User: How can a small binder grip a surface where exposed aromatic rings sit among charged side chains, many of them acidic? The target is an SMI1/KNR4 family (SUKH-1) protein from Succinivibrio dextrinosolvens, and the binder has 88 residues.

Target: MFEEYYKYIRKEHEVKSVEDIWKTGMVFFKNDNIEEKIAKAEKELNFTFPQELKAFYKELGYGFLRQNEDRTYNNMFFPPEEIYDFYTGADFYATDERQEYYPFDGENLIFFEVDCDVFLTMKLKGPDAGSIFYFDDKVASSIKEFIERMKTDYNYYMNM

Starting binder: MSREEVVEEAVEIIRRQILEHRAFGGLPPEYFVRKALRELGGRVEEFVEALEEIVEEYRDTEDEELLVEMLEIAREKAERVRRKAEEQ

Modelled complex:
């Protein structure tokens, strides 16, 4: 499903200049035990990841899209274990205030971190299932569309 | 694990993170703190202690800025956890 992006997969031990990330506008890191991490999040939170997102996790893992130069935009995909940690208040997310703004409601799933305060969400149900939202604004119909739009504009979702 | 053993594990994690950051400079400090705390089972006080030790080791090096930012984030999390415990 995501074969055209496999060339952006990097290993943690691979030494490359920082410029490579900025030059390509994306980087992905394979996520160990991904099947187990997906299953745990689905079971414990009682939901099913959309199929495109599962394929993304299995084929690419997680990673970063284009960032601004001063790096105030993280533009990072949440891996399934961090989604679990966020909604359950585990580890880093213990007492995290952002849980008040992004509660788990079975319809909207956090999946992408814009910055420390703002997340993009994915619809889990209805005619927009699998679509990506910036607050109430639909900014992409698929992860592939989202990645392609992010290649040239690190914050396009804010200007739609 | 004893407290000392957790601090030692945290030091090892931070050393790997320094190398990862050198390789991928676009990774934000909070990313490293989140990954470390997941590996340490949320033992934030021990992580702060490890960071305080490593910051001194890397003072006046190119890695200092990352480590100081990570320490600030970790300290804030530790304080919030302590405050929440006091409310209960």
């Amino acid at each position: 499903m995501f074969e055209e992006y496999y060339k952006y997969i990097r290993k943690e031990h691979e030494v490359k200049s920082v410029e490579d990330i900025w030059k390509t506008g994306m980087v992905f890191f394979k996520n160990d035990n991904i099947e187990e991490k997906i299953a745990k999040a689905e079971k414990e939170l009682n939901f099913t990841f959309p199929q495109e997102l599962k394929a993304f996790y299995k084929e690419l893992g997680y990673g970063f899209l284009r960032q601004n130069e001063d790096r105030t935009y993280n533009n990072m995909f949440f891996p399934p274990e961090e989604i679990y940690d966020f909604y359950t208040g585990a580890d880093f997310y213990a007492t995290d205030e952002r849980q008040e703004y992004y509660p788990f409601d079975g319809e909207n799933l956090i999946f992408f971190e814009v910055d420390c305060d703002v997340f993009l969400t994915m619809k889990l149900k209805g005619p927009d299932a699998g679509s990506i939202f910036y607050f109430d604004d639909k900014v992409a119909s698929s992860i592939k569309e989202f990645i392609e739009r992010m290649k040239t504009d690190y914050n396009y979702y804010m200007n739609m | 694990m004893s407290r000392e053993e957790v601090v030692e594990e945290a030091v090892e994690i931070i050393r790997r993170q320094i190398l990862e950051h050198r390789a991928f400079g676009g990774l934000p400090p909070e990313y490293f703190v989140r990954k470390a705390l997941r590996e340490l089972g949320g033992r934030v006080e021990e992580f702060v202690e490890a960071l305080e030790e490593i910051v001194e080791e890397y003072r006046d090096t190119e890695d200092e800025e990352l480590l100081v930012e990570m320490l600030e984030i970790a300290r804030e999390k530790a304080e919030r956890v302590r405050r929440k415990a006091e409310e209960q």

Reply: It has to cover the rings while giving nearby charges a partner or access to water. Each candidate is compared with the parent, the best design so far. All structures and changes in binding here are computed predictions, unconfirmed by measurement.

User: Take Glu30→Leu. In binder helix 2, Glu30 touches target Phe92 and pairs with Arg98, though it lies near Glu113.

Reply: The candidate underperforms in silico by a wide margin, and no reliable binding pose emerges. Leucine could suit Phe92, but it probably leaves target Arg98 without a partner.

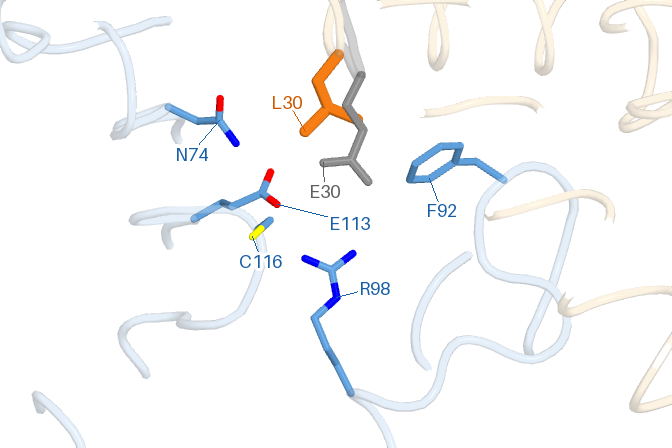
Glu30→Leu near target Phe92, Arg98 and Glu113, with the old side chain gray, the new one orange and target residues blue. In every panel, a dashed line is a polar contact in that particular model; only those that persist from model to model count as bonds in the text.

User: What about Lys35→Met with Arg38→His? In helix 2, Lys35 pairs with target Glu12, while Arg38 touches Glu81 and pairs with Asp85.

Reply: Together they underperform badly in silico, leaving the binder's placement uncertain. Removing positive charge opposite these acids may be costly, but neither edit can be blamed individually.

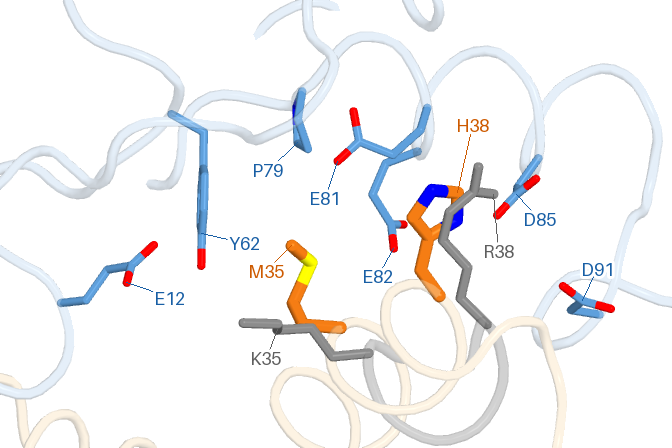
Lys35→Met and Arg38→His near target Glu12, Glu81 and Asp85.

User: And Phe24→Leu with Val81→Pro? The binder's loop residue Phe24 contacts target Arg10, Lys11, Glu12, Ile21 and Phe29; Val81, in helix 4, only grazes Thr95.

Reply: This candidate underperforms in silico. Leu24 reaches target Val18 and Phe29, Pro81 still grazes Thr95, and binder Lys84 loses its Thr95 contact. Either the smaller loop side chain or proline's strain on the helix could be responsible.

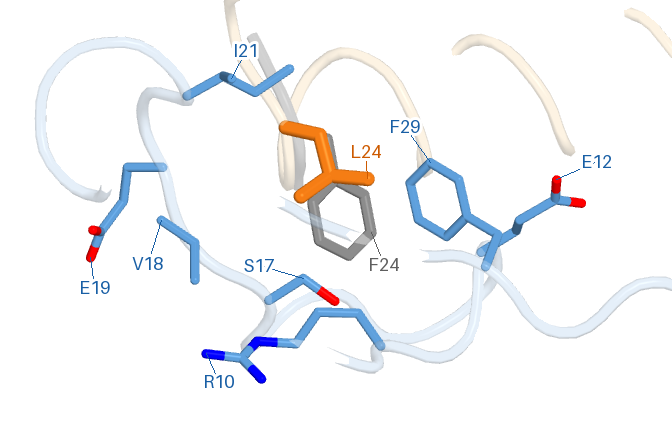
Phe24→Leu near target Val18, Ile21 and Phe29.

User: Suppose Phe24→Ala comes with Lys35→Glu, changing the ring beside target Ile21 and Phe29 and the partner of Glu12.

Reply: It heavily underperforms the parent in silico, with no dependable pose. Alanine covers little surface and glutamate could repel target Glu12, though their effects cannot be separated.

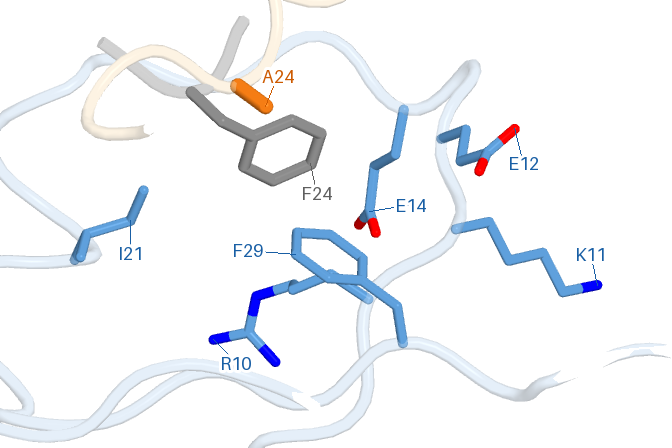
Phe24→Ala overlaid on the parent's pose, near target Glu12, Ile21 and Phe29.

User: How does Arg34→Lys fare? In helix 2, Arg34 forms salt bridges with target Glu82 and Glu113 and lies against Phe92 and Tyr93.

Reply: It underperforms in silico, and by a lot. Yet Lys34 keeps those salt bridges and ring contacts, touches Glu82 and hydrogen-bonds to Tyr93, so the contacts do not explain the drop. Arginine's flat guanidinium group may fit between acids and rings better than lysine's compact amine.

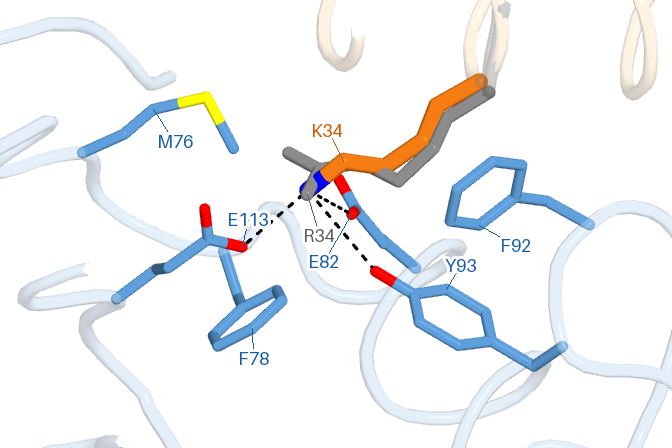
Arg34→Lys among target Glu82, Phe92, Tyr93 and Glu113.

User: Consider Arg22→Phe with Arg34→Trp. Arg22, in helix 1, just brushes target Lys16 and Val18, while Arg34 links Glu82 and Glu113.

Reply: In silico the pair underperforms severely, and its docking is unresolved. Tryptophan is flat but cannot balance the acids, a plausible cause, although Phe22 may contribute.

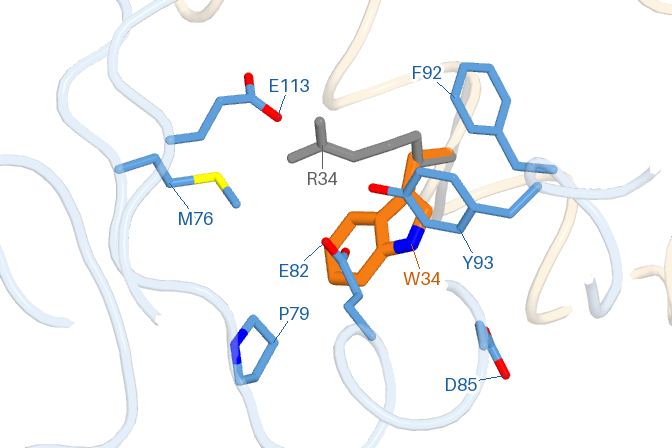
Arg34→Trp overlaid on the parent's pose, near target Glu82, Phe92 and Glu113.

User: What of Arg34→Ile with Arg80→His? Besides changing the partner of those acids, this replaces a helix 4 arginine that hydrogen-bonds to the target's Thr95 backbone and touches Glu97.

Reply: The candidate underperforms sharply in silico and has no trustworthy pose. Isoleucine lacks arginine's reach and charge, which may matter, but the share due to His80 is unknown.

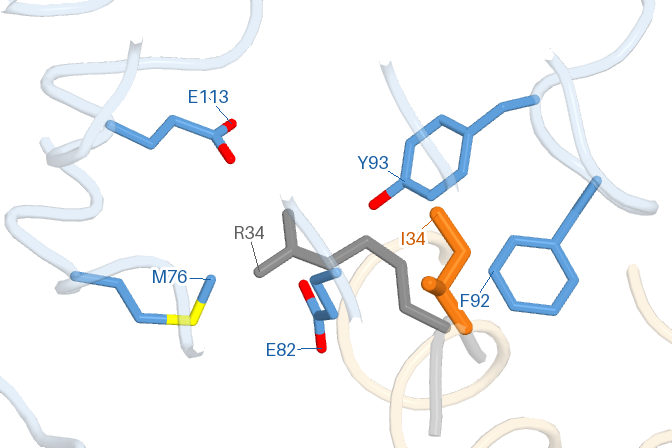
Arg34→Ile near target Glu82, Phe92, Tyr93 and Glu113.

User: How about Lys35→Asn with Arg80→Glu? Lys35 pairs with target Glu12, and Arg80 meets Thr95 and Glu97.

Reply: This combination outperforms the parent in silico, so both edits carry forward. Asn35 only skims target Glu82, and Glu80 hydrogen-bonds to Thr95. Binder Arg34 now lies against Glu82, and Arg38 gains a salt bridge to it. Binder Glu20 moves away from the like-charged Glu12, while Phe24 lets go of Lys11.

A closer fit around target Glu82 may be the benefit, though neither edit earns the credit alone. The Lys35 salt bridge is evidently dispensable in this combination.

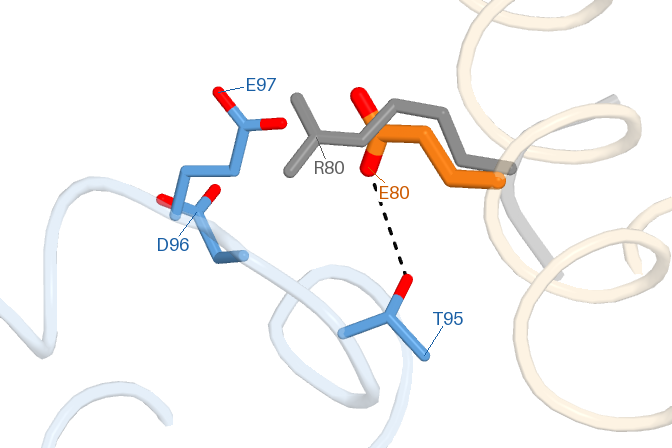
Arg80→Glu near target Thr95, Asp96 and Glu97.

User: On that parent, what does Lys77→Thr do? In helix 4, Lys77 rests on target Phe92, hydrogen-bonds to its backbone and pairs with Asp96.

Reply: It markedly underperforms in silico, without a credible pose. Threonine is probably too short to lie along the ring and reach the backbone carbonyl.

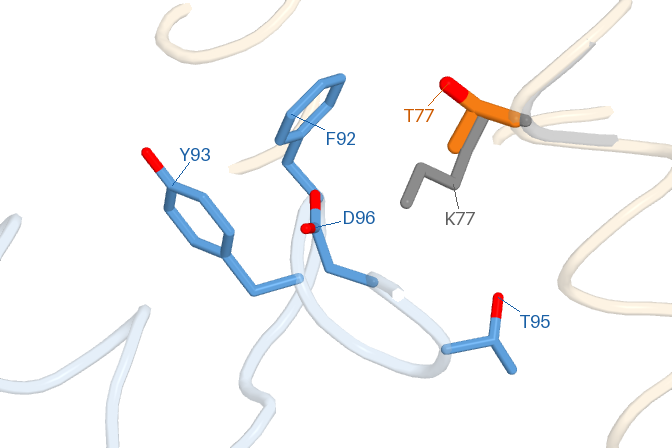
Lys77→Thr overlaid on the parent's pose, near target Phe92 and Asp96.

User: And Leu37→Thr with Lys77→Ala? Both original side chains touch target Phe92, Leu37 doing so from helix 2.

Reply: The candidate again underperforms greatly in silico, and the prediction cannot place it reliably. Shortening both probably uncovers Phe92, but Leu37's own importance is not isolated.

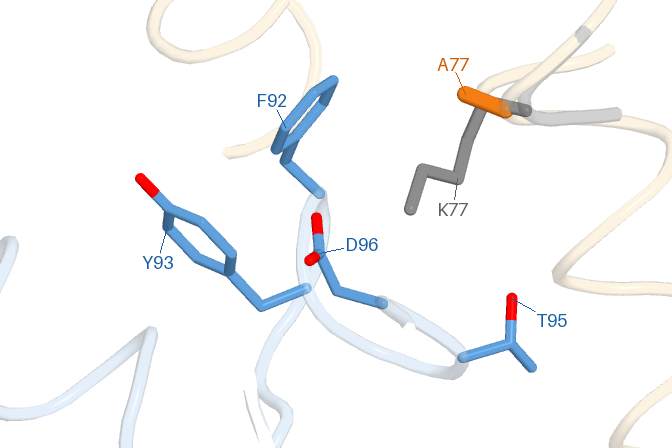
Lys77→Ala overlaid on the parent's pose, near target Phe92 and Asp96.

User: What happens with Phe24→Met? In this parent, Phe24 contacts target Arg10, Ile21, Val27 and Phe29.

Reply: Methionine underperforms in silico. It keeps the hydrophobic neighbours but loses Arg10. Binder Gly25 also loses its backbone hydrogen bond to target Arg71, and Arg34 comes near the like-charged Arg98. A rigid ring may hold this loop in place better than an aliphatic side chain.

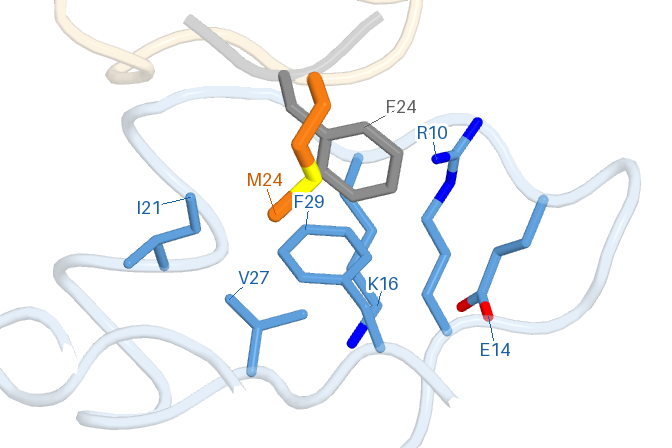
Phe24→Met near target Arg10, Ile21, Val27 and Phe29.

User: In the same loop, try Leu27→Gln. Binder Leu27 sits against target Phe29 and Phe64.

Reply: Glutamine outperforms leucine in silico, and this candidate becomes the parent. Gln27 retains only Phe64. Binder Ala23 gains contact with target His13, and Glu20 returns beside Glu12, while Pro28 leaves Phe64 and Lys77 loses its Asp96 salt bridge. These mixed changes offer no clear explanation; perhaps a polar residue lets the loop settle more comfortably.

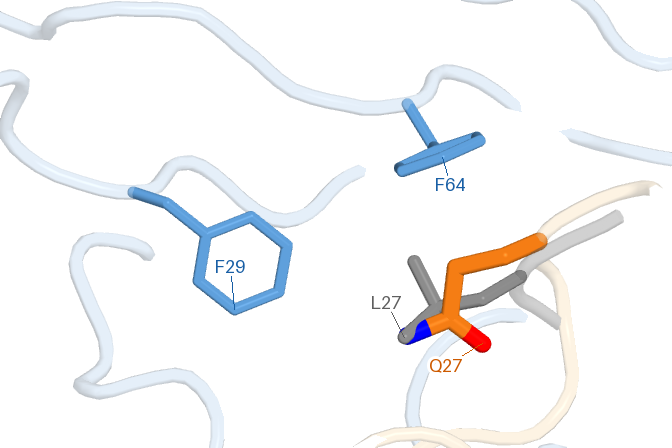
Leu27→Gln beside target Phe29 and Phe64.

User: What about Glu30→Ser, where the glutamate still touches target Phe92 and pairs with Arg98 near Glu113?

Reply: Against the new parent, it underperforms in silico. Ser30 makes no persistent target contact, although binder Pro28 and Tyr31 pick up Phe64. As with leucine, losing the pairing with target Arg98 seems to outweigh any relief from repulsion by Glu113.

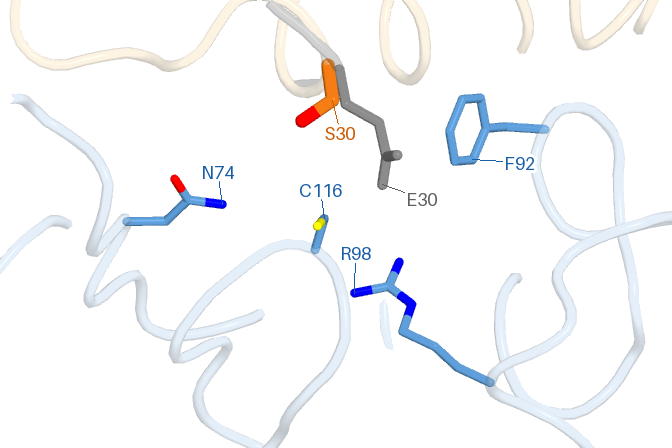
Glu30→Ser near target Asn74, Phe92 and Arg98.

User: And Arg34→Met? Here Arg34 bridges target Glu82 and Glu113, touches Phe92, hydrogen-bonds to Tyr93 and sits near Arg98.

Reply: It underperforms in silico by a large margin, with no convincing pose. Methionine offers length without charge, whereas lysine offers charge with a different tip. Together the results suggest a need for arginine's shape as well as its charge.

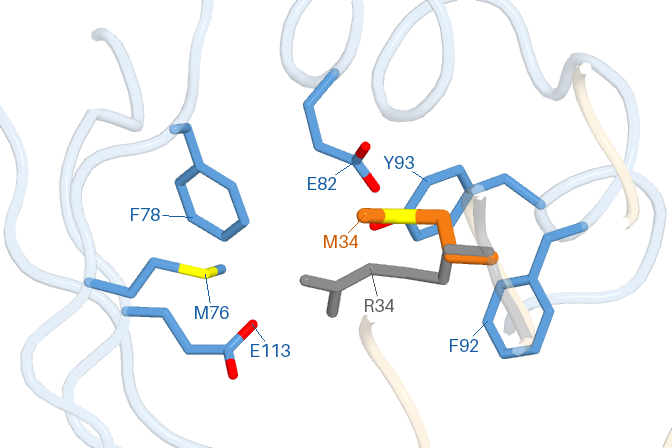
Arg34→Met overlaid on the parent's pose, among target Glu82, Phe92, Tyr93 and Glu113.

User: How does Glu20→Lys do? In helix 1, Glu20 touches target Glu12, which carries the same charge.

Reply: The reversal strongly underperforms in silico and yields no secure pose. The contacts do not account for this, since lysine ought to complement Glu12. Glu20 might help stabilize the binder's own arginine-rich structure, but that is speculation.

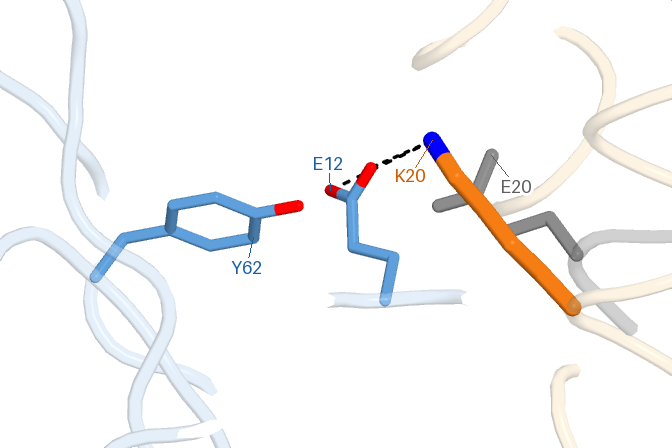
Glu20→Lys near target Glu12 and Tyr62.

User: Consider Glu30→Gln with Lys77→Ile. Both old residues touch target Phe92; Glu30 also pairs with Arg98, and Lys77 now hydrogen-bonds to Thr95 and the Phe92 backbone.

Reply: In silico this candidate underperforms steeply, and its position on the target is uncertain. Glutamine removes a charge and isoleucine removes a hydrogen-bond donor, so either or both could be responsible.

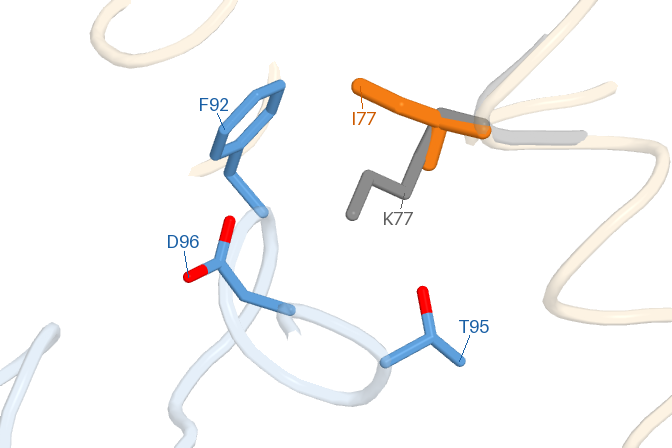
Lys77→Ile overlaid on the parent's pose, near target Phe92, Thr95 and Asp96.

User: What about Ala23→Asp with Lys84→Glu? Ala23, in helix 1, nestles against target His13 and Val15, and Lys84, in helix 4, touches Thr95.

Reply: The pair substantially underperforms in silico, with no reliable pose. Aspartate may be hard to bury against Val15, and both edits add negative charge facing an acidic target. Their separate effects are unknown.

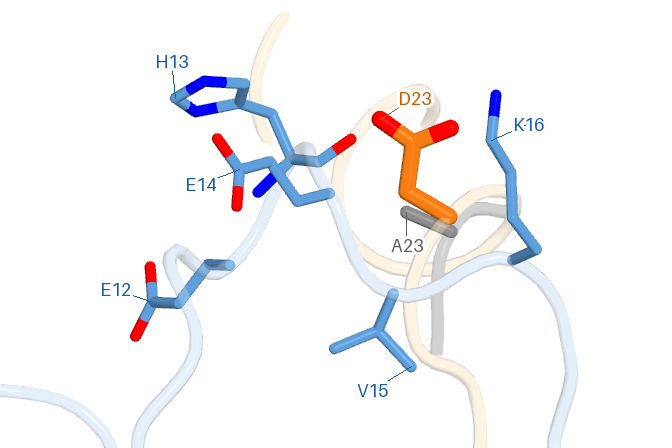
Ala23→Asp overlaid on the parent's pose, near target Glu12, His13 and Val15.

User: Which design comes out best overall?

Reply: The one carrying Leu27→Gln, Lys35→Asn and Arg80→Glu. It far outperforms the starting binder in silico, and its interface is predicted with confidence.

Final binder: MSREEVVEEAVEIIRRQILEHRAFGGQPPEYFVRNALRELGGRVEEFVEALEEIVEEYRDTEDEELLVEMLEIAREKAEEVRRKAEEQ

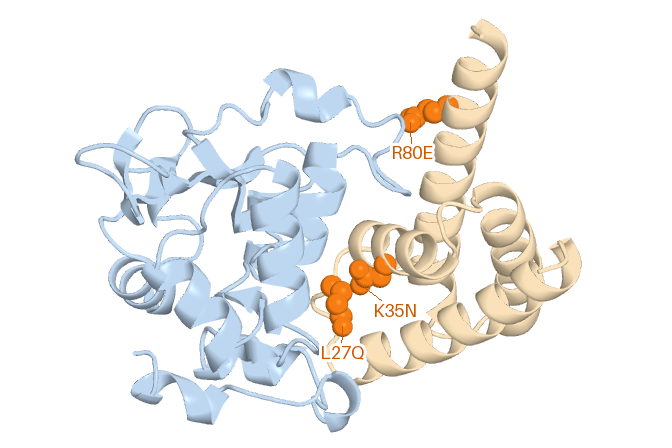
The final complex, with the target pale blue, the binder pale orange and side chains that differ from the start as orange spheres.

User: So what does this target want from a binder?

Reply: The predictions favor surrounding target Phe92, which binder Glu30, Val33, Arg34, Leu37, Ile73 and Lys77 all touch. The clearest preferences are arginine at 34, between target Glu82 and Glu113; an acid at 30, facing Arg98; and a long hydrogen-bond donor at 77, reaching the Phe92 backbone. Binder Arg38 adds salt bridges to Glu82 and Asp85, though it is never changed alone.

In the binder's loop, they favor an aromatic ring at 24, which in the final model lies against target Val15, Ile21, Val27 and Phe64, and glutamine over leucine at 27. Asn35 and Glu80 are favored as a pair. Binder Tyr31 hydrogen-bonds to target Tyr62, and the backbones of Gly26 and Gly42 to Gln67 and Asp91, but these positions are untested.

The predictions argue against shortening or neutralizing the side chains around target Phe92, and against adding acids at binder positions 23 and 84 together. They also discourage choosing by charge alone: lysine looks suitable at both 20 and 34, yet each substitution is predicted to weaken binding greatly.